# Binding the strand edges of an ACT domain-containing protein

An exposed strand edge offers backbone hydrogen bonds, but only to a partner that lines up with it. This site on an ACT domain-containing protein from Lactobacillaceae has two such edges, with oily and charged side chains nearby. A binder must cover the oily surface without leaving polar groups buried and unpaired.

Target sequence: MNNYYVVDKSLLPESFSRVIEARKLLSTGKVKNVSEAVKKVGISRASYYKYKDFVYESENNKQRKAVISFLLNHRSGILSEVLNGISKTNANILTINQNIPINNMANVVISLDINNMNISVNEMMNRIRQFKDTSKVRLITIE

Starting 72-residue minibinder: DKKIKELTLELRYGGKTYTFRSVNSSGDEIFDDFLKFLKKNKIPPKLKIYPEDDYYLIELPADDPSYFTVVN

Structure prediction before any mutation:
């Protein structure tokens, strides 16, 4: 029972981030009104009012975490290779859980601090998918 | 470079499961389709959207049991 969805940014309005920026300018008093706010961030008043009640700044924006999962073929140091690839992204690996292999396939769940990553989570996951012995790479959650 | 975008979501509301699917050229059109989908099915648009690095997190109200009803 999930109460959230993870949606690629390219599938939702590009203006969402600017709506958040405009609201922040208003709430901190850096602009006097909506007209000034939307002009400064580069969106229409119509877009602002259309989206403002749906889009919010994350409440815990100091700590960003991701949980990913994938299946490994249980052979020849592939987990070490994947972990090295993750480390090169500047993600901080917090936990690693590997289930008992079934039919030489092990489910691996990794939690990450992604605050200082030098690439996107989607690009990191694509790199993991390119390892020969990985499959079903999924983003379980992001906080 | 114009790419076709597709979003599919499965939503539970009022003891029913709904499937939303939109194929469009922009996120604006997909979100319009989503709002229309909610309205057509009489699902209140009580959702919050949070930006992350490469993703948006769409959160449904955790305190509204209509969104999470157990099927009898």
């Amino acid at each position: 029972m999930n109460n959230y969805y993870v949606v690629d940014k390219s599938l939702l309005p590009e203006s969402f981030s600017r709506v958040i920026e405009a609201r922040k300018l208003l709430s901190t008093g850096k602009v006097k009104n909506v007209s000034e706010a939307v002009k400064k961030v580069g969106i229409s008043r119509a877009s602002y009012y259309k989206y403002k009640d749906f889009v919010y700044e994350s409440e815990n924006n100091k700590q960003r975490k991701a949980v990913i999962s994938f299946l490994l073929n249980h052979r020849s140091g592939i987990l070490s290779e994947v972990l090295n690839g993750i480390s090169k992204t500047n993600a901080n690996i917090l936990t690693i859980n590997q289930n008992i292999p079934i039919n030489n396939m092990a489910n691996v769940v990794i939690s990450l601090d992604i605050n200082n990553m030098n690439i996107s989570v989607n690009e990191m996951m694509n790199r993991i998918r390119q390892f020969k012995d990985t499959s079903k790479v999924r983003l379980i959650t992001i906080e | 470079d114009k790419k076709i975008k597709e979003l599919t979501l499965e939503l539970r509301y009022g003891g029913k499961t709904y499937t939303f699917r939109s194929v469009n050229s922009s996120g604006d059109e997909i979100f319009d389709d989503f709002l229309k989908f909610l309205k057509k099915n009489k699902i209140p648009p009580k959702l919050k959207i949070y930006p992350e690095d490469d993703y948006y997190l769409i959160e449904l109200p955790a305190d509204d049991p209509s969104y999470f009803t157990v099927v009898n």

All structures and binding effects here are computed, and only experiments could confirm them. Each round makes three swaps in the template, the best binder so far, so an outcome belongs to the whole set.

## The helix and its surroundings

Round 1: What do G27I, D28F and I30V do in the binder's helix?

Result: Predicted affinity falls sharply. In the template, Gly27 lies close to target residues Ser10 to Pro13, Asp28 hydrogen-bonds to target Tyr51, and Ile30 rests on target Leu11. The variant cannot be placed reliably. Crowding is a possible cause, and phenylalanine cannot replace the hydrogen bond.

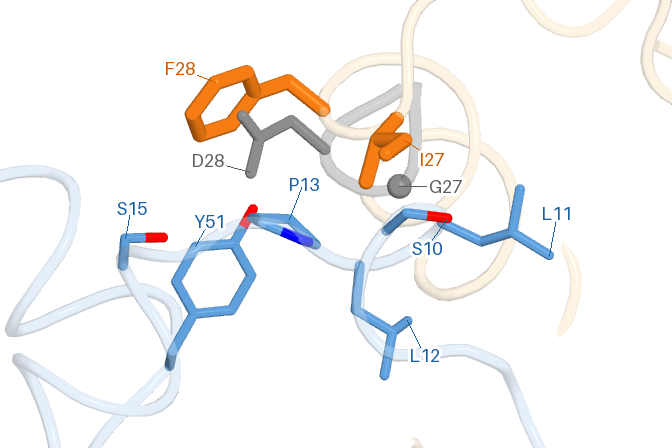
D28F and G27I near target Leu11, Pro13 and Tyr51, with old side chains gray, new ones orange and target residues blue. In every panel, a dashed line is a polar contact in that particular model; the text follows the consensus of the predictions, so the two can differ.

Round 2: How about G27P and D28E, with N72Q at the binder's tail?

Result: The variant is predicted to bind more weakly. Binder Pro27 gains contact with target Leu11, Leu12 and Pro13, but Glu28 loses the bond to target Tyr51, and binder Ile30 leaves Leu11. The new Gln72 only grazes the target. The added packing apparently does not cover the losses.

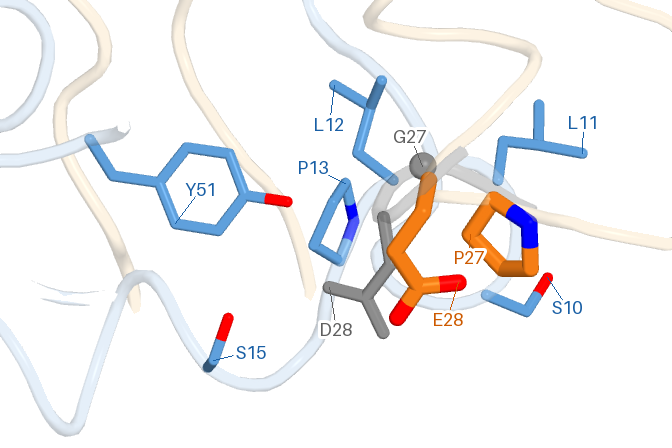
G27P and D28E beside target Leu11, Leu12, Pro13 and Tyr51.

Round 3: What if I30V accompanies P51F in the third strand and D54Y in the next loop?

Result: Predicted binding is much worse. Binder Phe51 reaches target Lys9, Ser17 and Ile20, but the pose shifts and Val30 hardly meets target Leu11. Binder Tyr54 loses aspartate's hydrogen bonds to target Lys9 and Ser120, which may help anchor the loop.

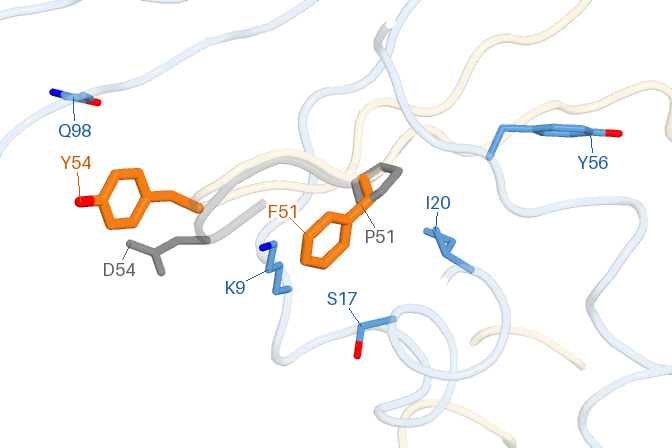
P51F and D54Y near target Lys9, Ser17 and Ile20, with the old binder overlaid on the new pose.

## Around the first strand

Round 4: What follows from L7Q, L35M and L57F?

Result: Predicted affinity drops steeply. The three binder leucines normally cover target Val7 and Leu11, Phe54, and Tyr4, respectively. Polar glutamine may suit that oily surface poorly, but there is no dependable pose to inspect.

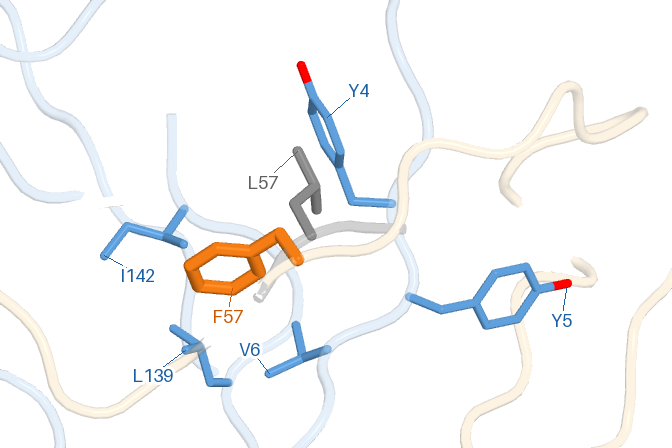
L57F near target Tyr4, Val6 and Ile142.

Round 5: How does the first strand take E6W, L9V and L11I?

Result: The design is predicted to bind far more weakly. Binder Trp6 adds no real contact, while Val9 and Ile11 fall short of target Tyr5. Binder Leu7 also loses its packing, and Glu10 its backbone bond to that tyrosine, suggesting that the whole strand loosens.

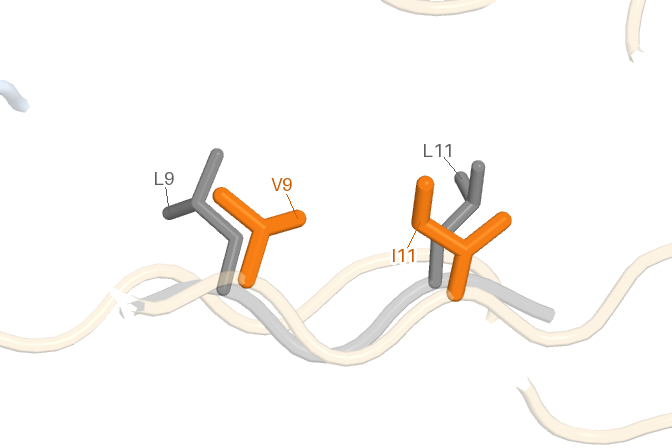
L9V and L11I, with the old binder overlaid on the new pose.

Round 6: What about L9I, I30L and D54T?

Result: Predicted affinity falls a long way. Binder Ile9 still meets target Tyr5, but Leu30 leaves target Leu11. Binder Thr54 keeps the backbone bond to target Lys9 while losing Ser120 and Asn122. Even swaps between similar oily residues may alter the fit.

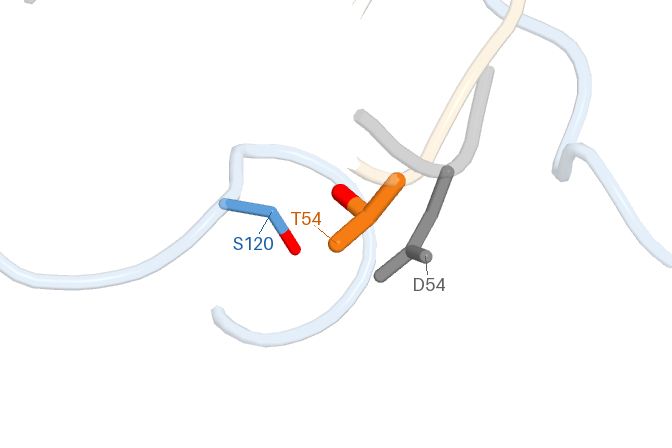
D54T near target Ser120, with the old binder overlaid on the new pose.

## Along the fourth strand

Round 7: What happens with Y56H, L60H and F68L?

Result: Modelled binding weakens greatly. In the template, Tyr56 lies against target Lys9, Leu12 and Phe16, Leu60 against target Tyr5, and Phe68 against target Met1 and Asn3. Histidines may be too polar here, though the variant's placement is uncertain.

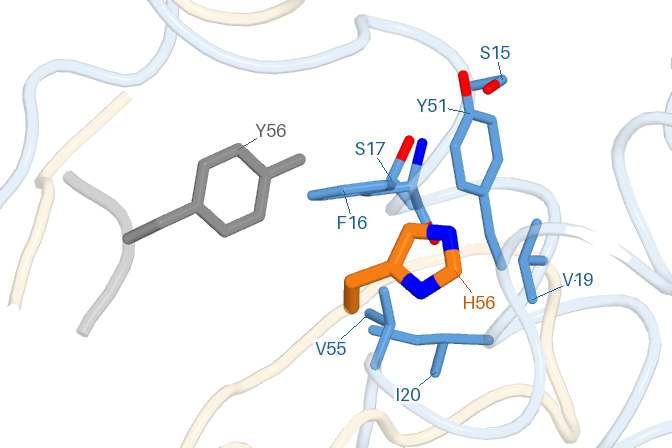
Y56H near target Phe16, Ser17 and Ile20, with the variant overlaid on the earlier pose.

Round 8: And D54F, Y56R and I58L?

Result: This variant is predicted to bind much worse. Binder positions 54, 56 and 58 normally pair their backbones with target Lys9, Val7 and Tyr5. No trustworthy pose emerges, but placing arginine's charge beside oily residues is one plausible cost.

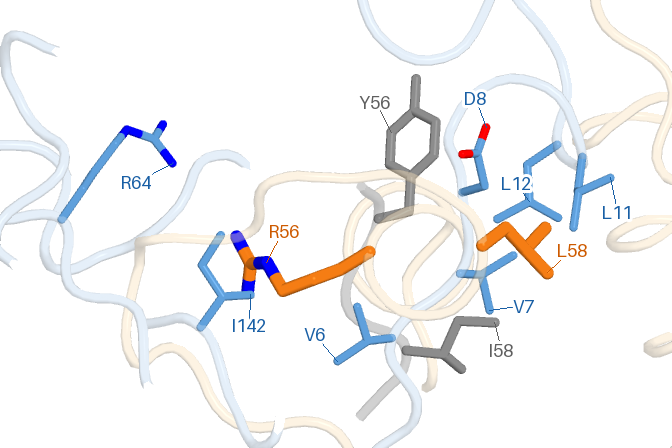
Y56R and I58L near target Val7, Leu11 and Leu12, with the variant overlaid on the earlier pose.

Round 9: Where do P51V, D53Y and Y56L lead?

Result: Predicted affinity is far lower. All three positions keep their contacts, and binder Val51 adds a backbone bond to target Tyr56. Elsewhere, binder Ile30, Pro45 and Ile58 lose packing against target Leu11, Phe54 and Tyr5, so the damage may be indirect.

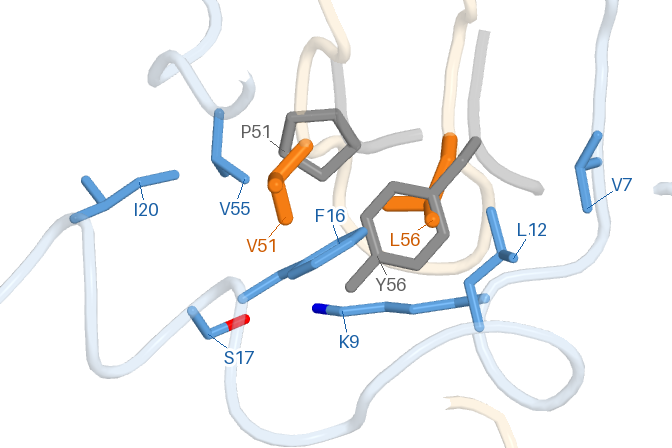
Y56L and P51V near target Lys9, Leu12, Phe16 and Ile20.

Round 10: What do D28R, Y56F and A62Y change?

Result: Predicted binding suffers heavily. Binder Phe56 retains tyrosine's contacts, and Tyr62 only brushes the target. Binder Arg28 gives up both the packing against target Pro13 and the bond to Tyr51, which may explain part of the decline.

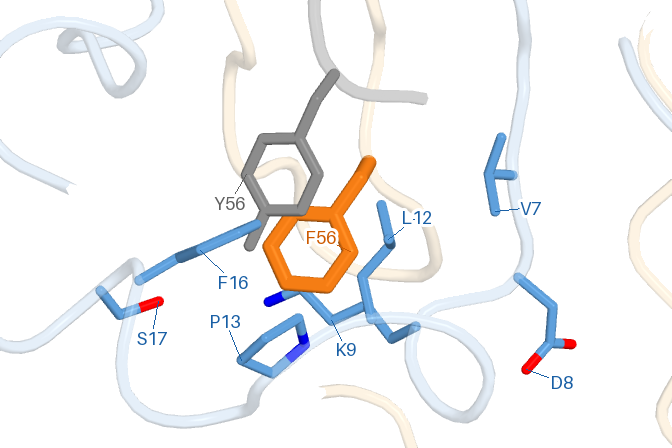
Y56F among target Val7, Lys9, Leu12 and Phe16.

## The third strand and nearby charges

Round 11: How do P51E, E52R and E59S fare?

Result: Predicted affinity rises, and this design becomes the template. Binder Glu51 keeps proline's contact with target Ile20, adding a salt bridge to Lys9 and a hydrogen bond to Ser17. Unlike proline it has a backbone NH, and it pairs with target Tyr56. Phenylalanine and valine also make that backbone bond in losing variants, so the side chain's polar contacts may matter more. Binder Arg52 bonds to target Ser58, although it trades a salt bridge with target Arg64 for a like-charge approach. Binder Ser59 stays peripheral.

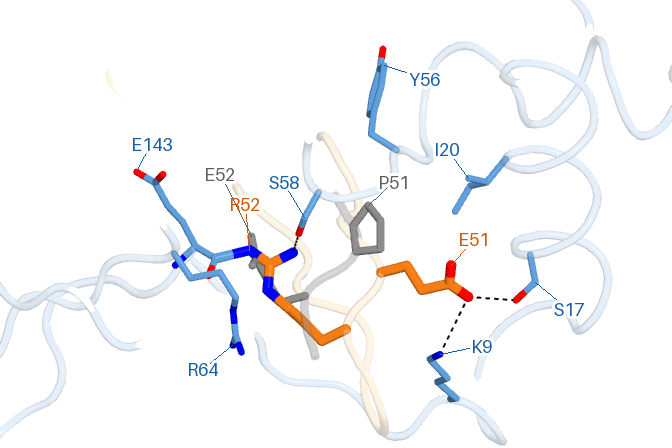
P51E and E52R near target Lys9, Ser17, Ser58 and Arg64.

Round 12: What comes of D32E, I49Y and L57K?

Result: The design is predicted to bind more tightly, and all three swaps join the template. Binder Lys57 keeps leucine's packing against target Tyr4 and Ile142, adding a bond to the Ile142 backbone and a salt bridge with Glu143. Its oily stem and charged tip seem suited to this mixed surface. Binder Tyr49 preserves isoleucine's contacts, while Glu32 loses the salt bridge to target Lys50.

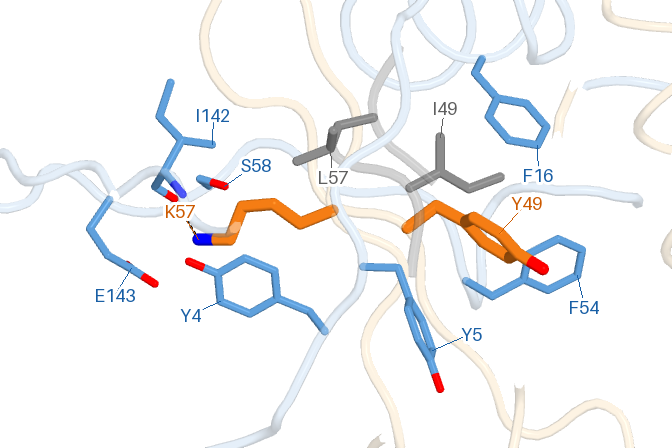
I49Y and L57K near target Tyr4, Phe16, Phe54, Ile142 and Glu143.

## The oily patch

Round 13: What is the effect of K5I, L7F and T69D?

Result: Predicted affinity falls. Binder Ile5 and Phe7 keep the same partners, around target Leu11. Binder Asp69 loses threonine's hydrogen bond to target Asn3, a possible contributor.

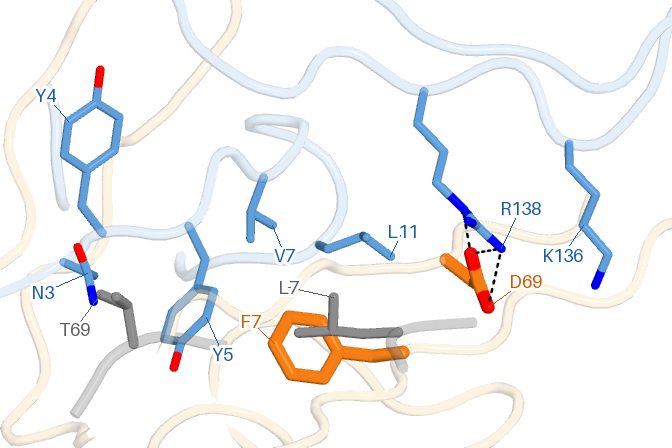
L7F and T69D near target Asn3, Val7 and Leu11.

Round 14: How does the template respond to F31E, Y49A and T69E?

Result: Binding is predicted to be much weaker. In the template, Phe31 covers target Leu12, Pro13, Phe16 and Tyr51, while Tyr49 covers target Phe16, Phe54 and Val55. Removing both rings probably hollows out the interface, though the variant has no reliable placement.

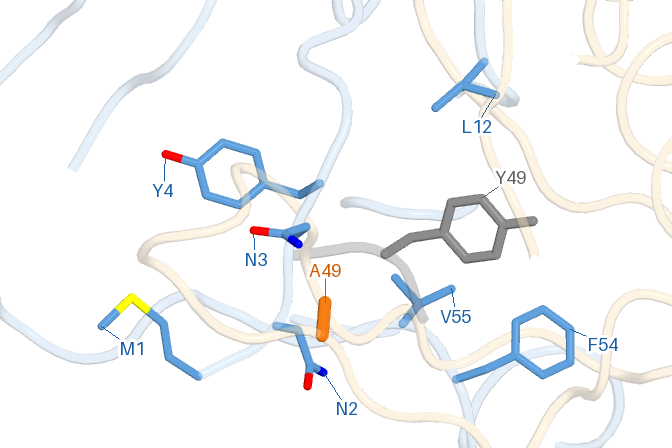
Y49A near target Leu12, Phe54 and Val55, with the variant overlaid on the earlier pose.

Round 15: What about L7K, D28E and S66G?

Result: Predicted affinity declines sharply. Binder Lys7 still reaches target Leu11 but loses Val7, while binder Glu28 and Gly66 change little locally. Binder Ile58 also leaves target Tyr5, and Leu60 loses its backbone bond to target Asn3. A charge at position 7 may unsettle this oily cluster.

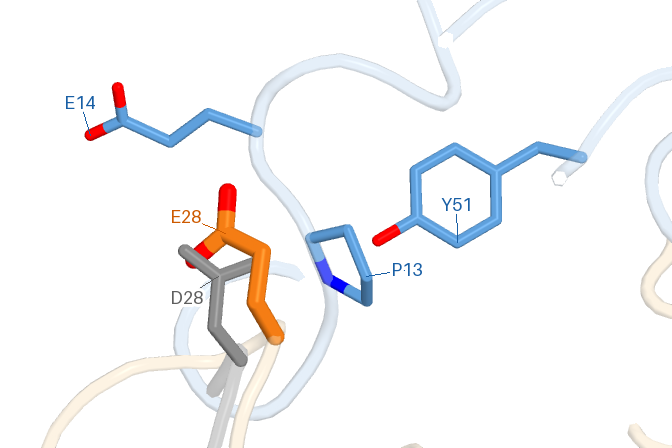
D28E beside target Pro13, Glu14 and Tyr51.

## The paired strands and their loops

Round 16: What do E51Y, R52I and D54E bring?

Result: The variant is predicted to bind far worse. Binder Tyr51 keeps its backbone pairing but loses the salt bridge to target Lys9, which binder Glu54 picks up. Binder Ile52 removes the like-charge approach to target Arg64. These local trades do not explain the decline, though lost packing at binder Lys5 and Leu7 may contribute.

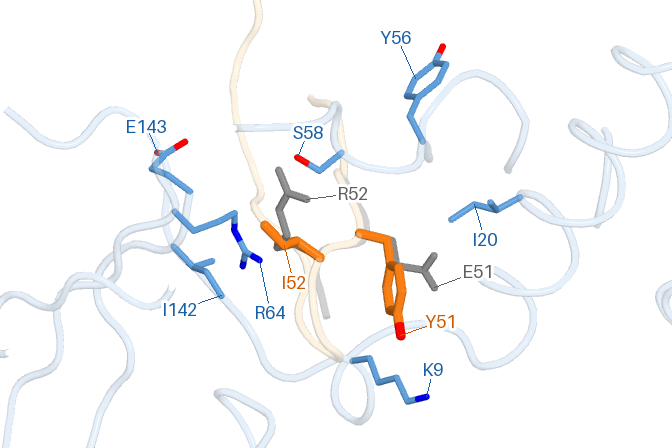
E51Y and R52I near target Lys9, Ile20, Ser58 and Arg64.

Round 17: What if Y49I restores the starting residue, alongside L60I and T69S?

Result: Predicted affinity drops substantially. Binder Ile49 keeps its backbone bonds but loses packing against target Phe54. Binder Ile60 and Ser69 both lose hydrogen bonds to target Asn3, and Ile60 leaves target Tyr5, so the reversal cannot be singled out.

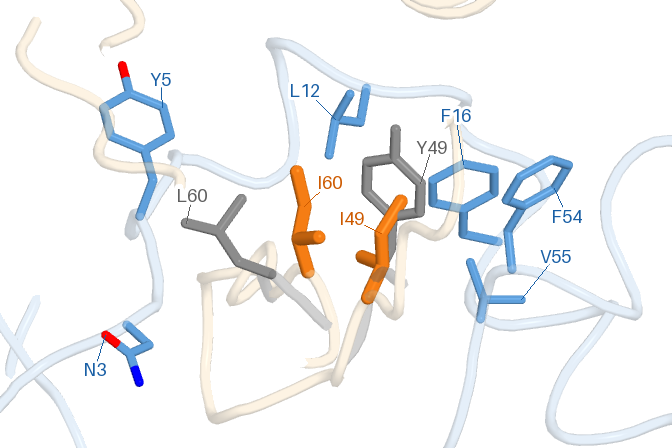
Y49I and L60I near target Asn3, Tyr5, Phe16 and Phe54.

Round 18: How do L11M, F31L and D53F play out?

Result: Much weaker binding is predicted. In the template, Leu11 meets target Tyr5, Phe31 covers the oily patch, and Asp53 forms a salt bridge with target Arg64. Losing the ring at 31 and the charge at 53 could both hurt, but the pose is too uncertain to tell.

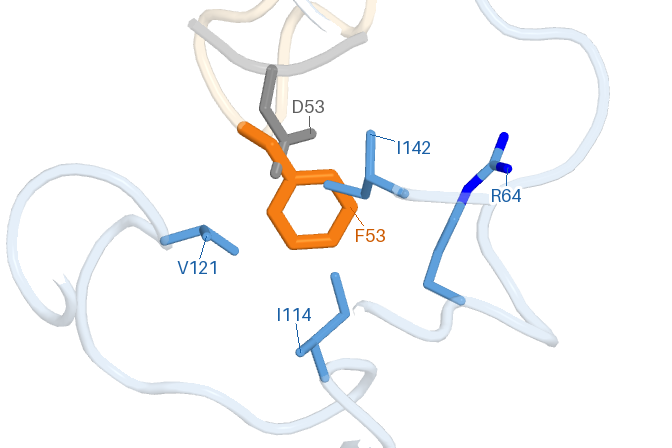
D53F near target Arg64, Val121 and Ile142.

## The whole interface

The best design comes from round 12. It carries D32E, I49Y, P51E, E52R, L57K and E59S, and is predicted to bind better than the start, with a confidently modelled interface.

Final sequence: DKKIKELTLELRYGGKTYTFRSVNSSGDEIFEDFLKFLKKNKIPPKLKYYERDDYYKISLPADDPSYFTVVN

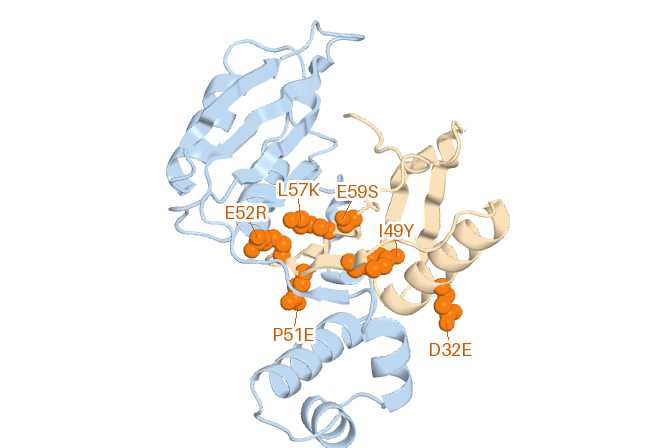
The final complex, with the target pale blue, the binder pale orange and side chains that differ from the start as orange spheres.

The predictions favor a binder that pairs with both strand edges. Binder positions 49 and 51 bond to the backbone of target Phe54, Tyr56 and Ser58, while positions 56, 58 and 60 bond to target Val7, Tyr5 and Asn3.

On that frame, they favor binder rings at 31, 49 and 56 around target Phe16, and aliphatic side chains at 7, 30, 58 and 60. At the rim, the favored combination has glutamate at 51 for target Lys9, aspartate at 53 for target Arg64, lysine at 57 for target Glu143 and threonine at 69 for target Asn3, with aspartates kept at 28 and 54.

Although no swap is tested alone, the predictions argue against larger residues at 27, polar replacements at 7, 31 or 56, and rings in place of the loop aspartates at 53 and 54.